Designing a nanobody against a Meloidogyne Vps16 domain

A bulky tryptophan, followed directly by a proline, marks a largely helical site on the target, the Vps16 N-terminal domain-containing protein of Meloidogyne. Every complex here is modelled, and every binding outcome is a prediction drawn from those models.

Target sequence: MNIAVDQCLSVAAHHFDSKLQKQLLKAASIGMRRCQRPYDADKFVRICRLLRVLNALRLMGIPLTFTQLEELSPASIVDRLVVLGHWPMAVKLCEFLEINSKEGVYKVIAHWCLAMMTTFKEQNRDSESANAHRIAELAQRLISRLRQYPAISYADVAEMASRQGLPALAEILLDLETNVADK

Starting nanobody: DVQLVESGGGLVQPGGSLRLSCAASGRTVSNYTMGWFRQAPGKAREFVVAIDRFGFTLDAVSLEGRFTISRDNAKNTVYLQINSLRPEDTAVYYCASSTNPRYYDPDNPDYYDYWGQGTLVTVSS

Structure prediction before any mutation:
């Protein structure tokens, strides 16, 4: 019975059709109840969680096999999620996979902020320096992002802005950090 | 052949509420990021709120959650619910639809490739 359960889970793990996945998981759960030894329930739950991640990635156009996803470390999973460029989905997947917030959500939001700064620099390449109005607009967009996804501090983003050659932006964010820290 | 047609604008008193509609054709609203922007006379276009194909929303912090986006897929229509209206909310409101570029950036006007003609909201006592 354990071999049959493992075979059902293996087929479900490598199949992209969600209806068939559900049928195989139902068959595996029935088989688990009939094993003479208790089947590893943590393995079953992990397979179900990973299949939901695989299905979400497929919808975004990135088809991974279960084996490929299972062999990835948490850091490698986060790196691949960052490459997708859909930052809210990446945050949701980190949370669903229960990745530590310092290694998962923090890293995703940091890359999102960095992408916003890089896009800003490209859009203002022909300007000797970005004017105060454009910097203020970018700051408001970053503030909006950080309020919706508060995994990263204004001080951390200000340091990123300084490293990207945007000192006026860094100053705006540092001023907000000192004011917001009391609230 | 993508068209976005806003409606529902008009004159309202401060503290009131209003719902704007954006009827889409040539593009299915559930498959794209849909956004609302506004432009007061003499000012730059300002981001209000957006919803993407996965249901994630992003709204402008300065608007304090008074603006809510929703969609009705059967009618291929996106809505903007505006609550606790203030005189500074007076503007032309625009519906926009994304190109769905790789890097999600819904509060950047360059993220959107189709725009409606706008509907005027006037808030006065």
């Amino acid at each position: 019975m354990n071999i049959a359960v493992d075979q059902c889970l293996s087929v479900a793990a490598h199949h992209f059709d969600s209806k068939l996945q559900k049928q195989l998981l139902k068959a595996a759960s029935i088989g688990m109840r009939r094993c003479q030894r208790p089947y590893d329930a943590d393995k079953f739950v992990r397979i179900c969680r990973l299949l939901r991640v695989l299905n979400a990635l497929r919808l975004m156009g990135i088809p991974l096999t279960f084996t490929q996803l299972e062999e990835l470390s948490p850091a490698s999973i986060v790196d691949r999620l960052v490459v997708l460029g859909h930052w809210p989905m990446a945050v949701k997947l980190c949370e669903f996979l229960e990745i530590n917030s310092k290694e998962g959500v923090y890293k995703v939001i940091a890359h999102w902020c960095l992408a916003m700064m890089t896009t800003f620099k490209e859009q203002n390449r022909d300007s000797e320096s970005a004017n105060a109005h454009r910097i203020a607009e970018l700051a408001q967009r970053l503030i909006s992002r950080l309020r919706q996804y508060p995994a990263i501090s204004y001080a951390d983003v200000a340091e990123m802005a300084s490293r990207q050659g945007l000192p006026a932006l860094a100053e705006i964010l540092l001023d907000l950090e000192t004011n917001v820290a009391d609230k | 052949d993508v068209q976005l047609v806003e409606s529902g604008g008009g004159l309202v008193q401060p503290g009131g509420s209003l719902r704007l509609s954006c009827a889409a054709s040539g593009r299915t609203v559930s498959n794209y990021t849909m956004g609302w922007f506004r432009q007061a006379p003499g000012k730059a276009r300002e981001f209000v709120v957006a919803i993407d194909r996965f249901g994630f929303t992003l709204d402008a912090v300065s608007l304090e959650g008074r603006f809510t986006i929703s969609r009705d897929n059967a009618k291929n229509t996106v809505y903007l619910q505006i609550n606790s209206l203030r005189p500074e909310d007076t503007a032309v409101y625009y519906c926009a639809s994304s190109t769905n570029p790789r890097y999600y950036d819904p509060d950047n006007p360059d993220y959107y490739d189709y725009w409606g003609q706008g509907t005027l909201v006037t808030v006065s006592s």

Numbering runs sequentially along each chain, without an antibody scheme. The binder initially sets CDR2 near target His86 and Met89, and CDR3 near Trp87 and Arg141. Each mutant carries one substitution and is compared with the parent sequence, the best design so far.

1. Q: What does Leu58Ile do in the binder's CDR2? A: Predicted binding is reduced. Leucine only grazes target Arg145 and Gln148, yet its isomer leaves the complex without a dependable pose. Branching nearer the backbone may suit this position poorly.

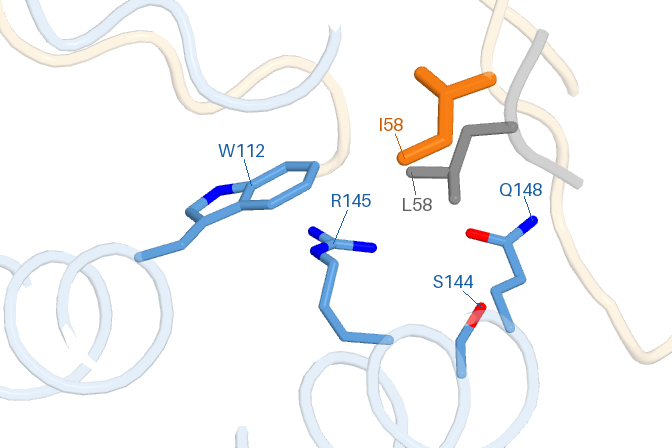
Leu58Ile near target Trp112, Ser144, Arg145 and Gln148, with the old side chain gray, the new one orange and target residues blue. Throughout, dashed lines are the polar contacts of just the one model drawn; some don't hold up in repeat predictions, and the text doesn't count them.

2. Q: How does Arg53Phe, also in CDR2, fare? A: It comes out ahead in the prediction and becomes the parent sequence. Arginine has no lasting target contact, whereas phenylalanine rests against Ala56 and Met60, a nonpolar patch that plausibly favors a ring over a charge. The pose also shifts: binder Phe54 trades target His86 for Lys92, and binder Phe56 trades Lys92 for Trp112 and Gln148.

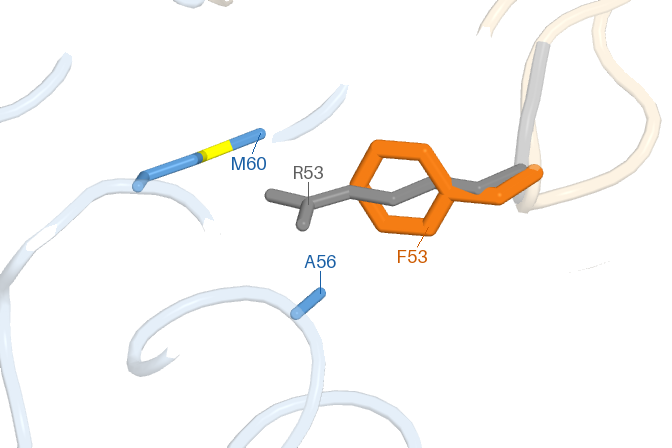
Arg53Phe beside target Ala56 and Met60, with the old binder overlaid on the new pose.

3. Q: What follows from Asp59Asn, which removes a CDR2 charge? A: Predicted binding drops sharply. Aspartate makes a salt bridge and a backbone hydrogen bond with target Arg147, while asparagine merely brushes Ser144 and Gln148. Binder Glu64 pairs with Arg147 instead, apparently without compensating.

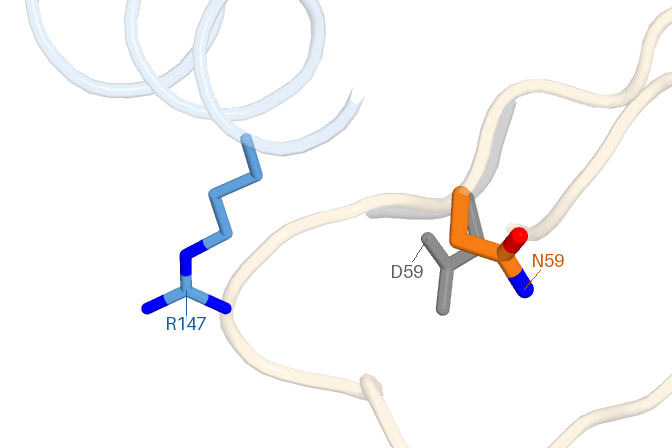
Asp59Asn beside target Arg147.

4. Q: What happens with Tyr104Pro in CDR3? A: The mutant falls far behind in the prediction. Tyrosine lies against target Pro88 and Trp112 and forms a main-chain hydrogen bond with Gly85. Proline lacks both the aromatic ring and a backbone NH, and no reliable pose emerges.

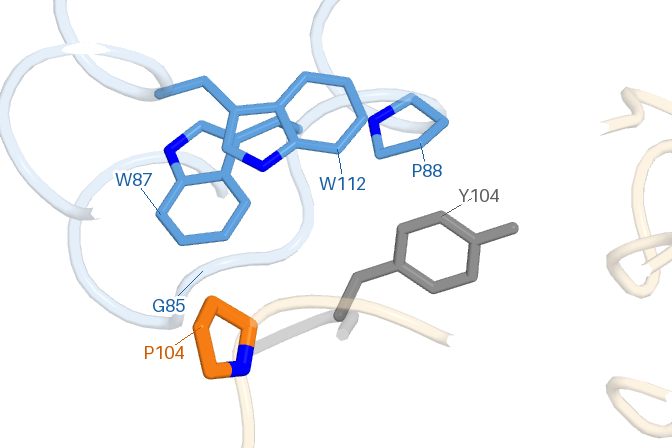
Tyr104Pro, overlaid on the parent's pose, near target Gly85, Trp87, Pro88 and Trp112.

5. Q: And Asp107Gln, further along CDR3? A: Predicted binding is greatly reduced. Aspartate nestles against target Arg141 and forms salt bridges with both it and Arg145. Neutral glutamine cannot make those ion pairs, which may be why the model finds no convincing placement.

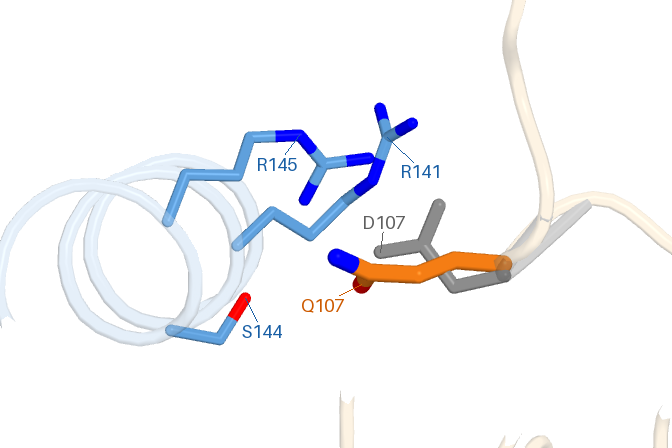
Asp107Gln, overlaid on the parent's pose, near target Arg141, Ser144 and Arg145.

6. Q: How does a small polar residue do in CDR3, as in Tyr104Ser? A: It lands far behind in the prediction, its pose uncertain. Unlike proline, serine keeps an ordinary backbone that could still bond to target Gly85, so the missing ring against Pro88 and Trp112 probably matters in itself.

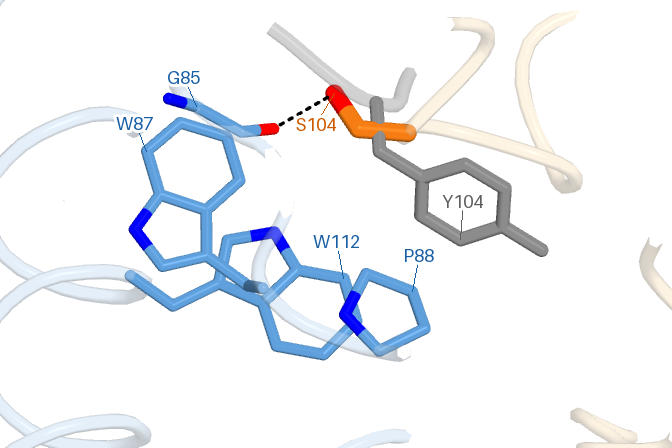
Tyr104Ser near target Gly85, Trp87, Pro88 and Trp112.

7. Q: What does Asp59Phe bring to CDR2? A: A large reduction in predicted binding. A ring can stack against arginine, but here no credible pose replaces aspartate's pairing with target Arg147. Together with the asparagine mutant, this suggests that the negative charge matters.

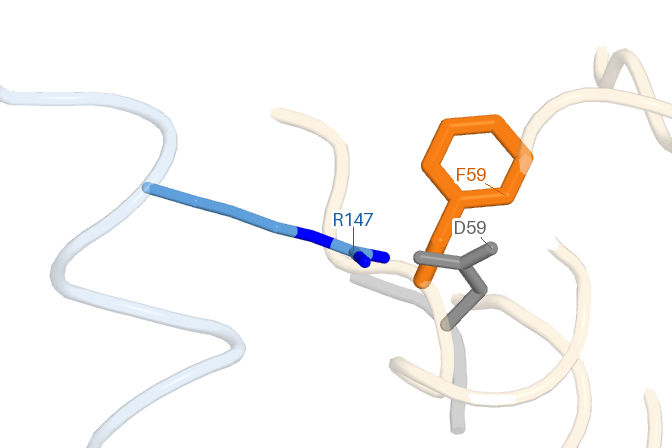
Asp59Phe beside target Arg147.

8. Q: What about Asp52Leu, early in CDR2? A: Predicted binding is much reduced. Leucine presses against target Pro88, which aspartate hardly reaches, and binder Asp59 and Val61 gain contacts with Ser144 and Arg147, respectively. However, binder Phe56 leaves target Gln148, Tyr103 leaves Gly85, and Tyr104 loses its hydrogen bond to Gly85. Better local packing seems to cost the fit elsewhere.

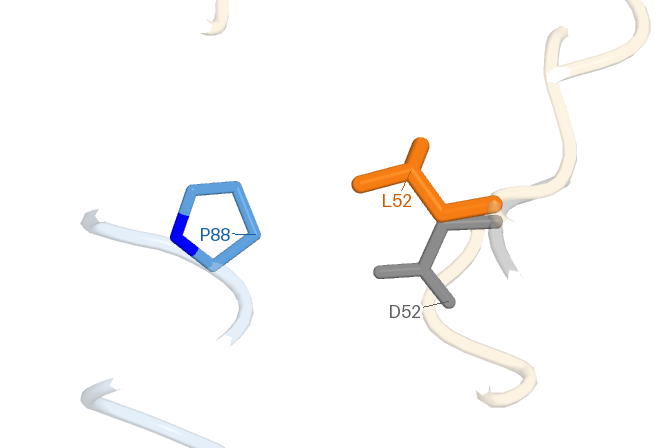
Asp52Leu beside target Pro88.

9. Q: Does Val29Ile in CDR1 make a difference? A: Predicted binding is improved, and this mutant becomes the parent sequence. Neither side chain holds a steady contact with the target, so the contacts do not explain the gain.

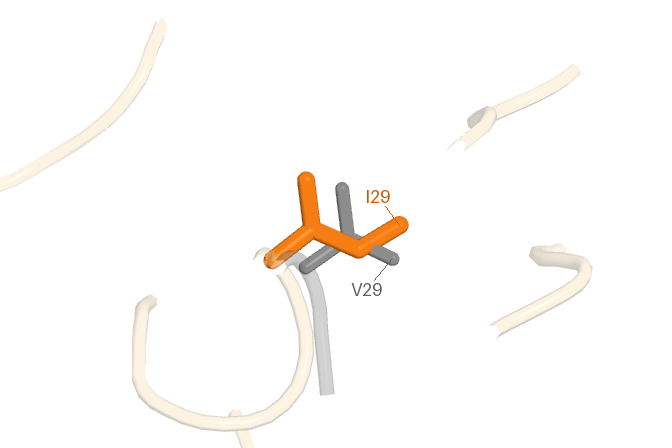
Val29Ile, with no target residue close enough to draw.

10. Q: What comes of Thr99Asp in CDR3? A: The mutant moves ahead in the prediction, and the substitution is carried forward. Neither residue consistently touches the target, but binder Arg102 now leans on target Leu84, and binder Tyr103 gains a main-chain hydrogen bond to it. Aspartate may act indirectly by adjusting the loop.

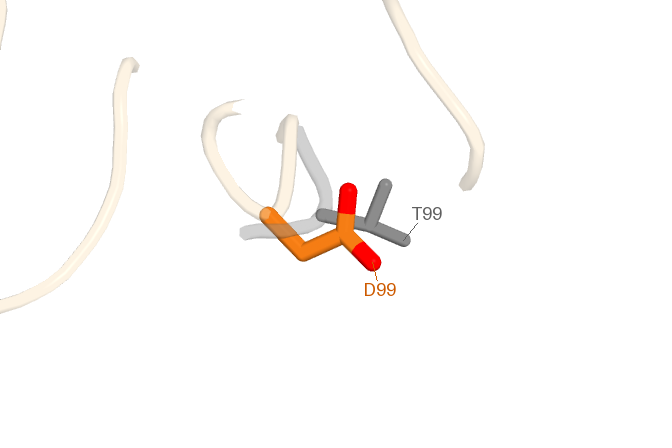
Thr99Asp, with no target residue within drawing range.

11. Q: How does an acid fare in CDR3 with Tyr104Asp? A: Predicted binding falls steeply. The parent's tyrosine now touches target Trp87 as well as Pro88 and Trp112, and still bonds to Gly85. Aspartate yields no trustworthy pose, probably because a small, charged group suits this nonpolar surface badly.

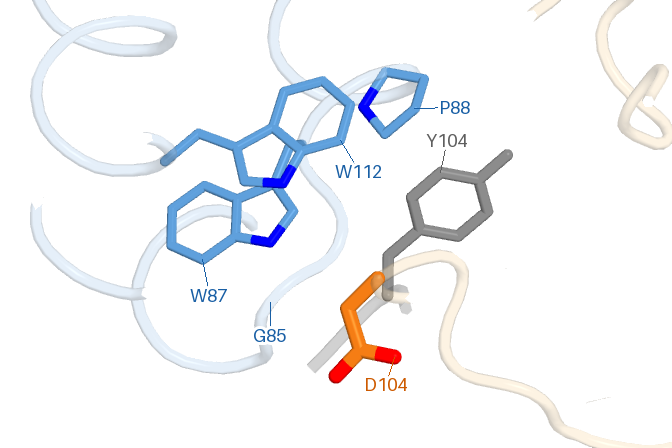
Tyr104Asp near target Gly85, Trp87, Pro88 and Trp112.

12. Q: What does Leu58Tyr do to CDR2? A: It puts the mutant far behind in the prediction. By now leucine sits against target Ser144 and Arg145. With tyrosine the complex has no well-defined arrangement, perhaps because the ring or its hydroxyl does not fit.

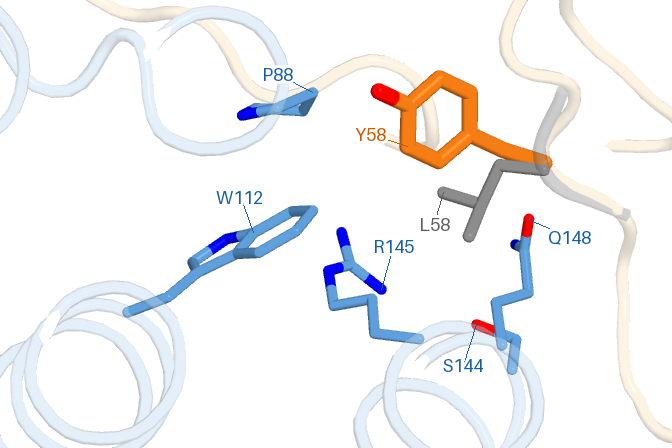
Leu58Tyr, overlaid on the parent's pose, near target Pro88, Trp112, Ser144, Arg145 and Gln148.

13. Q: And Leu58Phe, the same ring without the hydroxyl? A: Predicted binding is greatly reduced, again with no dependable pose, so the hydroxyl alone is unlikely to be responsible. With isoleucine also behind, the space beside target Ser144 and Arg145 appears to favor leucine's particular shape.

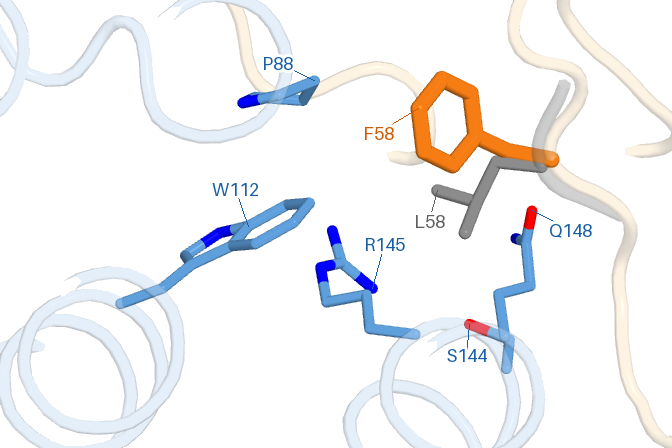
Leu58Phe, overlaid on the parent's pose, near target Pro88, Trp112, Ser144, Arg145 and Gln148.

14. Q: What is the effect of Asp52Pro in CDR2? A: The mutant trails by a wide margin in the prediction. Aspartate only skims target Pro88, yet proline leaves the placement unresolved. Since leucine also does badly, aspartate may support the loop's shape, though its target contacts cannot show this.

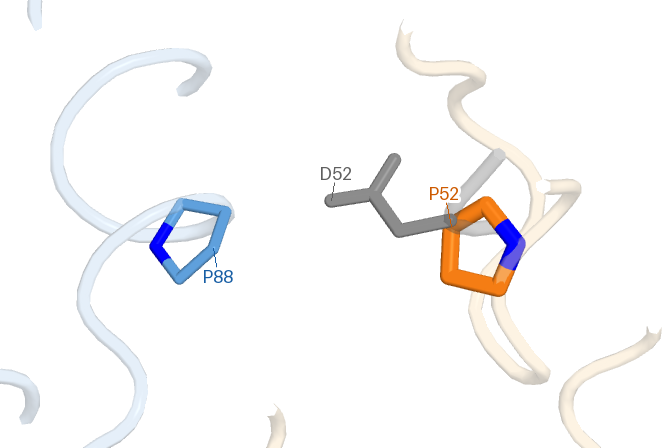
Asp52Pro beside target Pro88.

15. Q: How does Tyr103Trp, a larger CDR3 ring, compare? A: It comes out behind in the prediction. Tryptophan keeps tyrosine's contacts with target Leu84, Gly85 and Trp87 and adds Ala115, but loses the main-chain hydrogen bond to Leu84. Binder Pro101 reaches target Met60, while binder Arg102 leaves Leu84 and gains a backbone hydrogen bond with His86. The new contacts apparently do not repay the looser hold on Leu84.

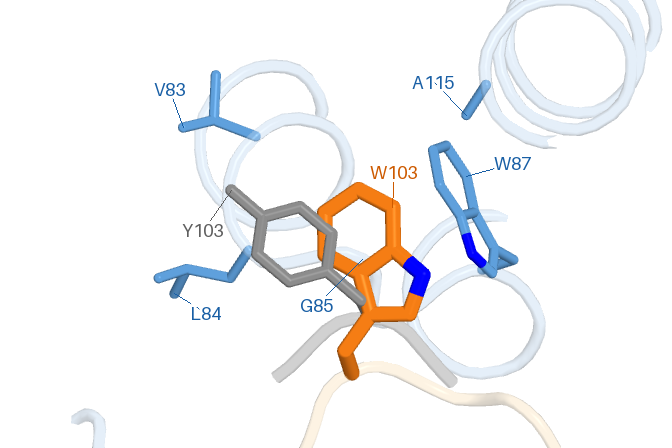
Tyr103Trp near target Val83, Leu84, Gly85, Trp87 and Ala115.

16. Q: What happens when Asp107Arg reverses a CDR3 charge? A: Predicted binding is severely reduced, and no reliable pose appears. A positive side chain replaces the salt-bridge partner of target Arg141 and Arg145. Repulsion may contribute, but the glutamine mutant suggests that losing the acid is costly enough.

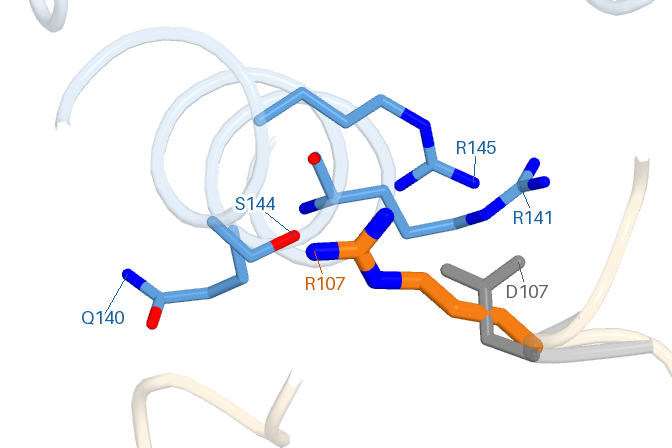
Asp107Arg, overlaid on the parent's pose, near target Gln140, Arg141, Ser144 and Arg145.

17. Q: What about exchanging CDR3 aromatics with Tyr104Trp? A: The mutant finishes far behind in the prediction. Tryptophan still meets target Pro88 and Trp112, but loses Trp87 and the hydrogen bond to Gly85. Binder Asn31 also leaves target Leu59, and binder Phe54 leaves Pro88. Across all the replacements here, tyrosine's size and shape seem to matter, beyond simply being aromatic.

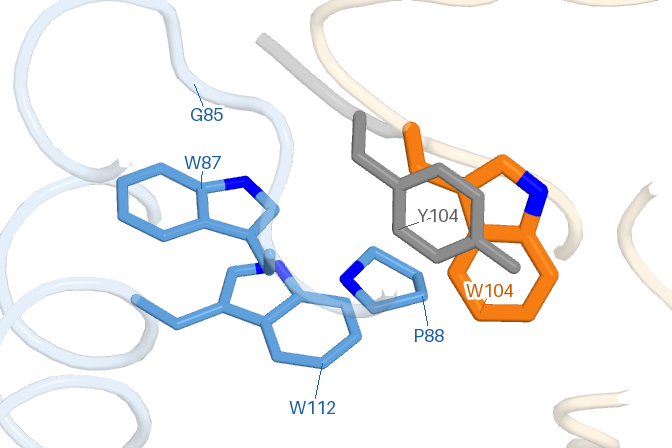
Tyr104Trp near target Gly85, Trp87, Pro88 and Trp112.

The best design overall is Val29Ile/Arg53Phe/Thr99Asp. It comes out far ahead of the starting nanobody in the prediction, with moderate confidence in its modelled interface.

Final nanobody: DVQLVESGGGLVQPGGSLRLSCAASGRTISNYTMGWFRQAPGKAREFVVAIDFFGFTLDAVSLEGRFTISRDNAKNTVYLQINSLRPEDTAVYYCASSDNPRYYDPDNPDYYDYWGQGTLVTVSS

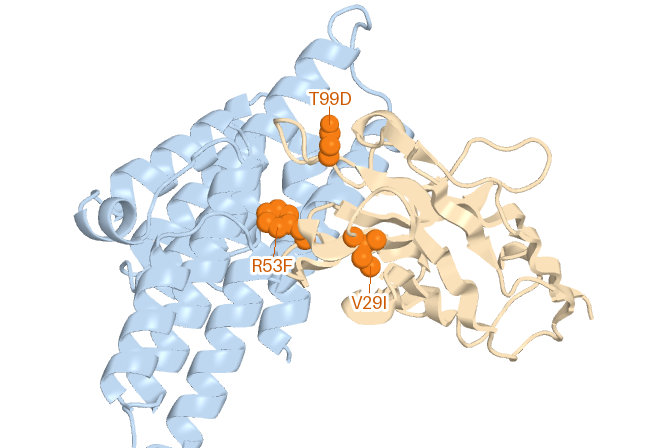
The whole final complex, target pale blue and binder pale orange, with side chains that differ from the start as orange spheres.

What does this target want from a binder? The predictions favor aromatic rings on its nonpolar surfaces: binder Phe53 against target Ala56, Leu59 and Met60, and binder Tyr103 and Tyr104 around target Trp87, with main-chain hydrogen bonds to Leu84 and Gly85. Binder Phe54 and Phe56 add packing around target Pro88, though neither is varied here.

The target's arginines favor acids: binder Asp59 for Arg147, and binder Asp107, joined by the untested Asp105, for Arg141 and Arg145. The predictions also favor keeping binder Leu58 and Asp52, and adopting Ile29 and Asp99 despite their lack of steady target contact. They argue against neutralizing the acids at binder positions 59 and 107, enlarging either tyrosine, shrinking Tyr104, or accepting extra packing at the price of a main-chain hydrogen bond.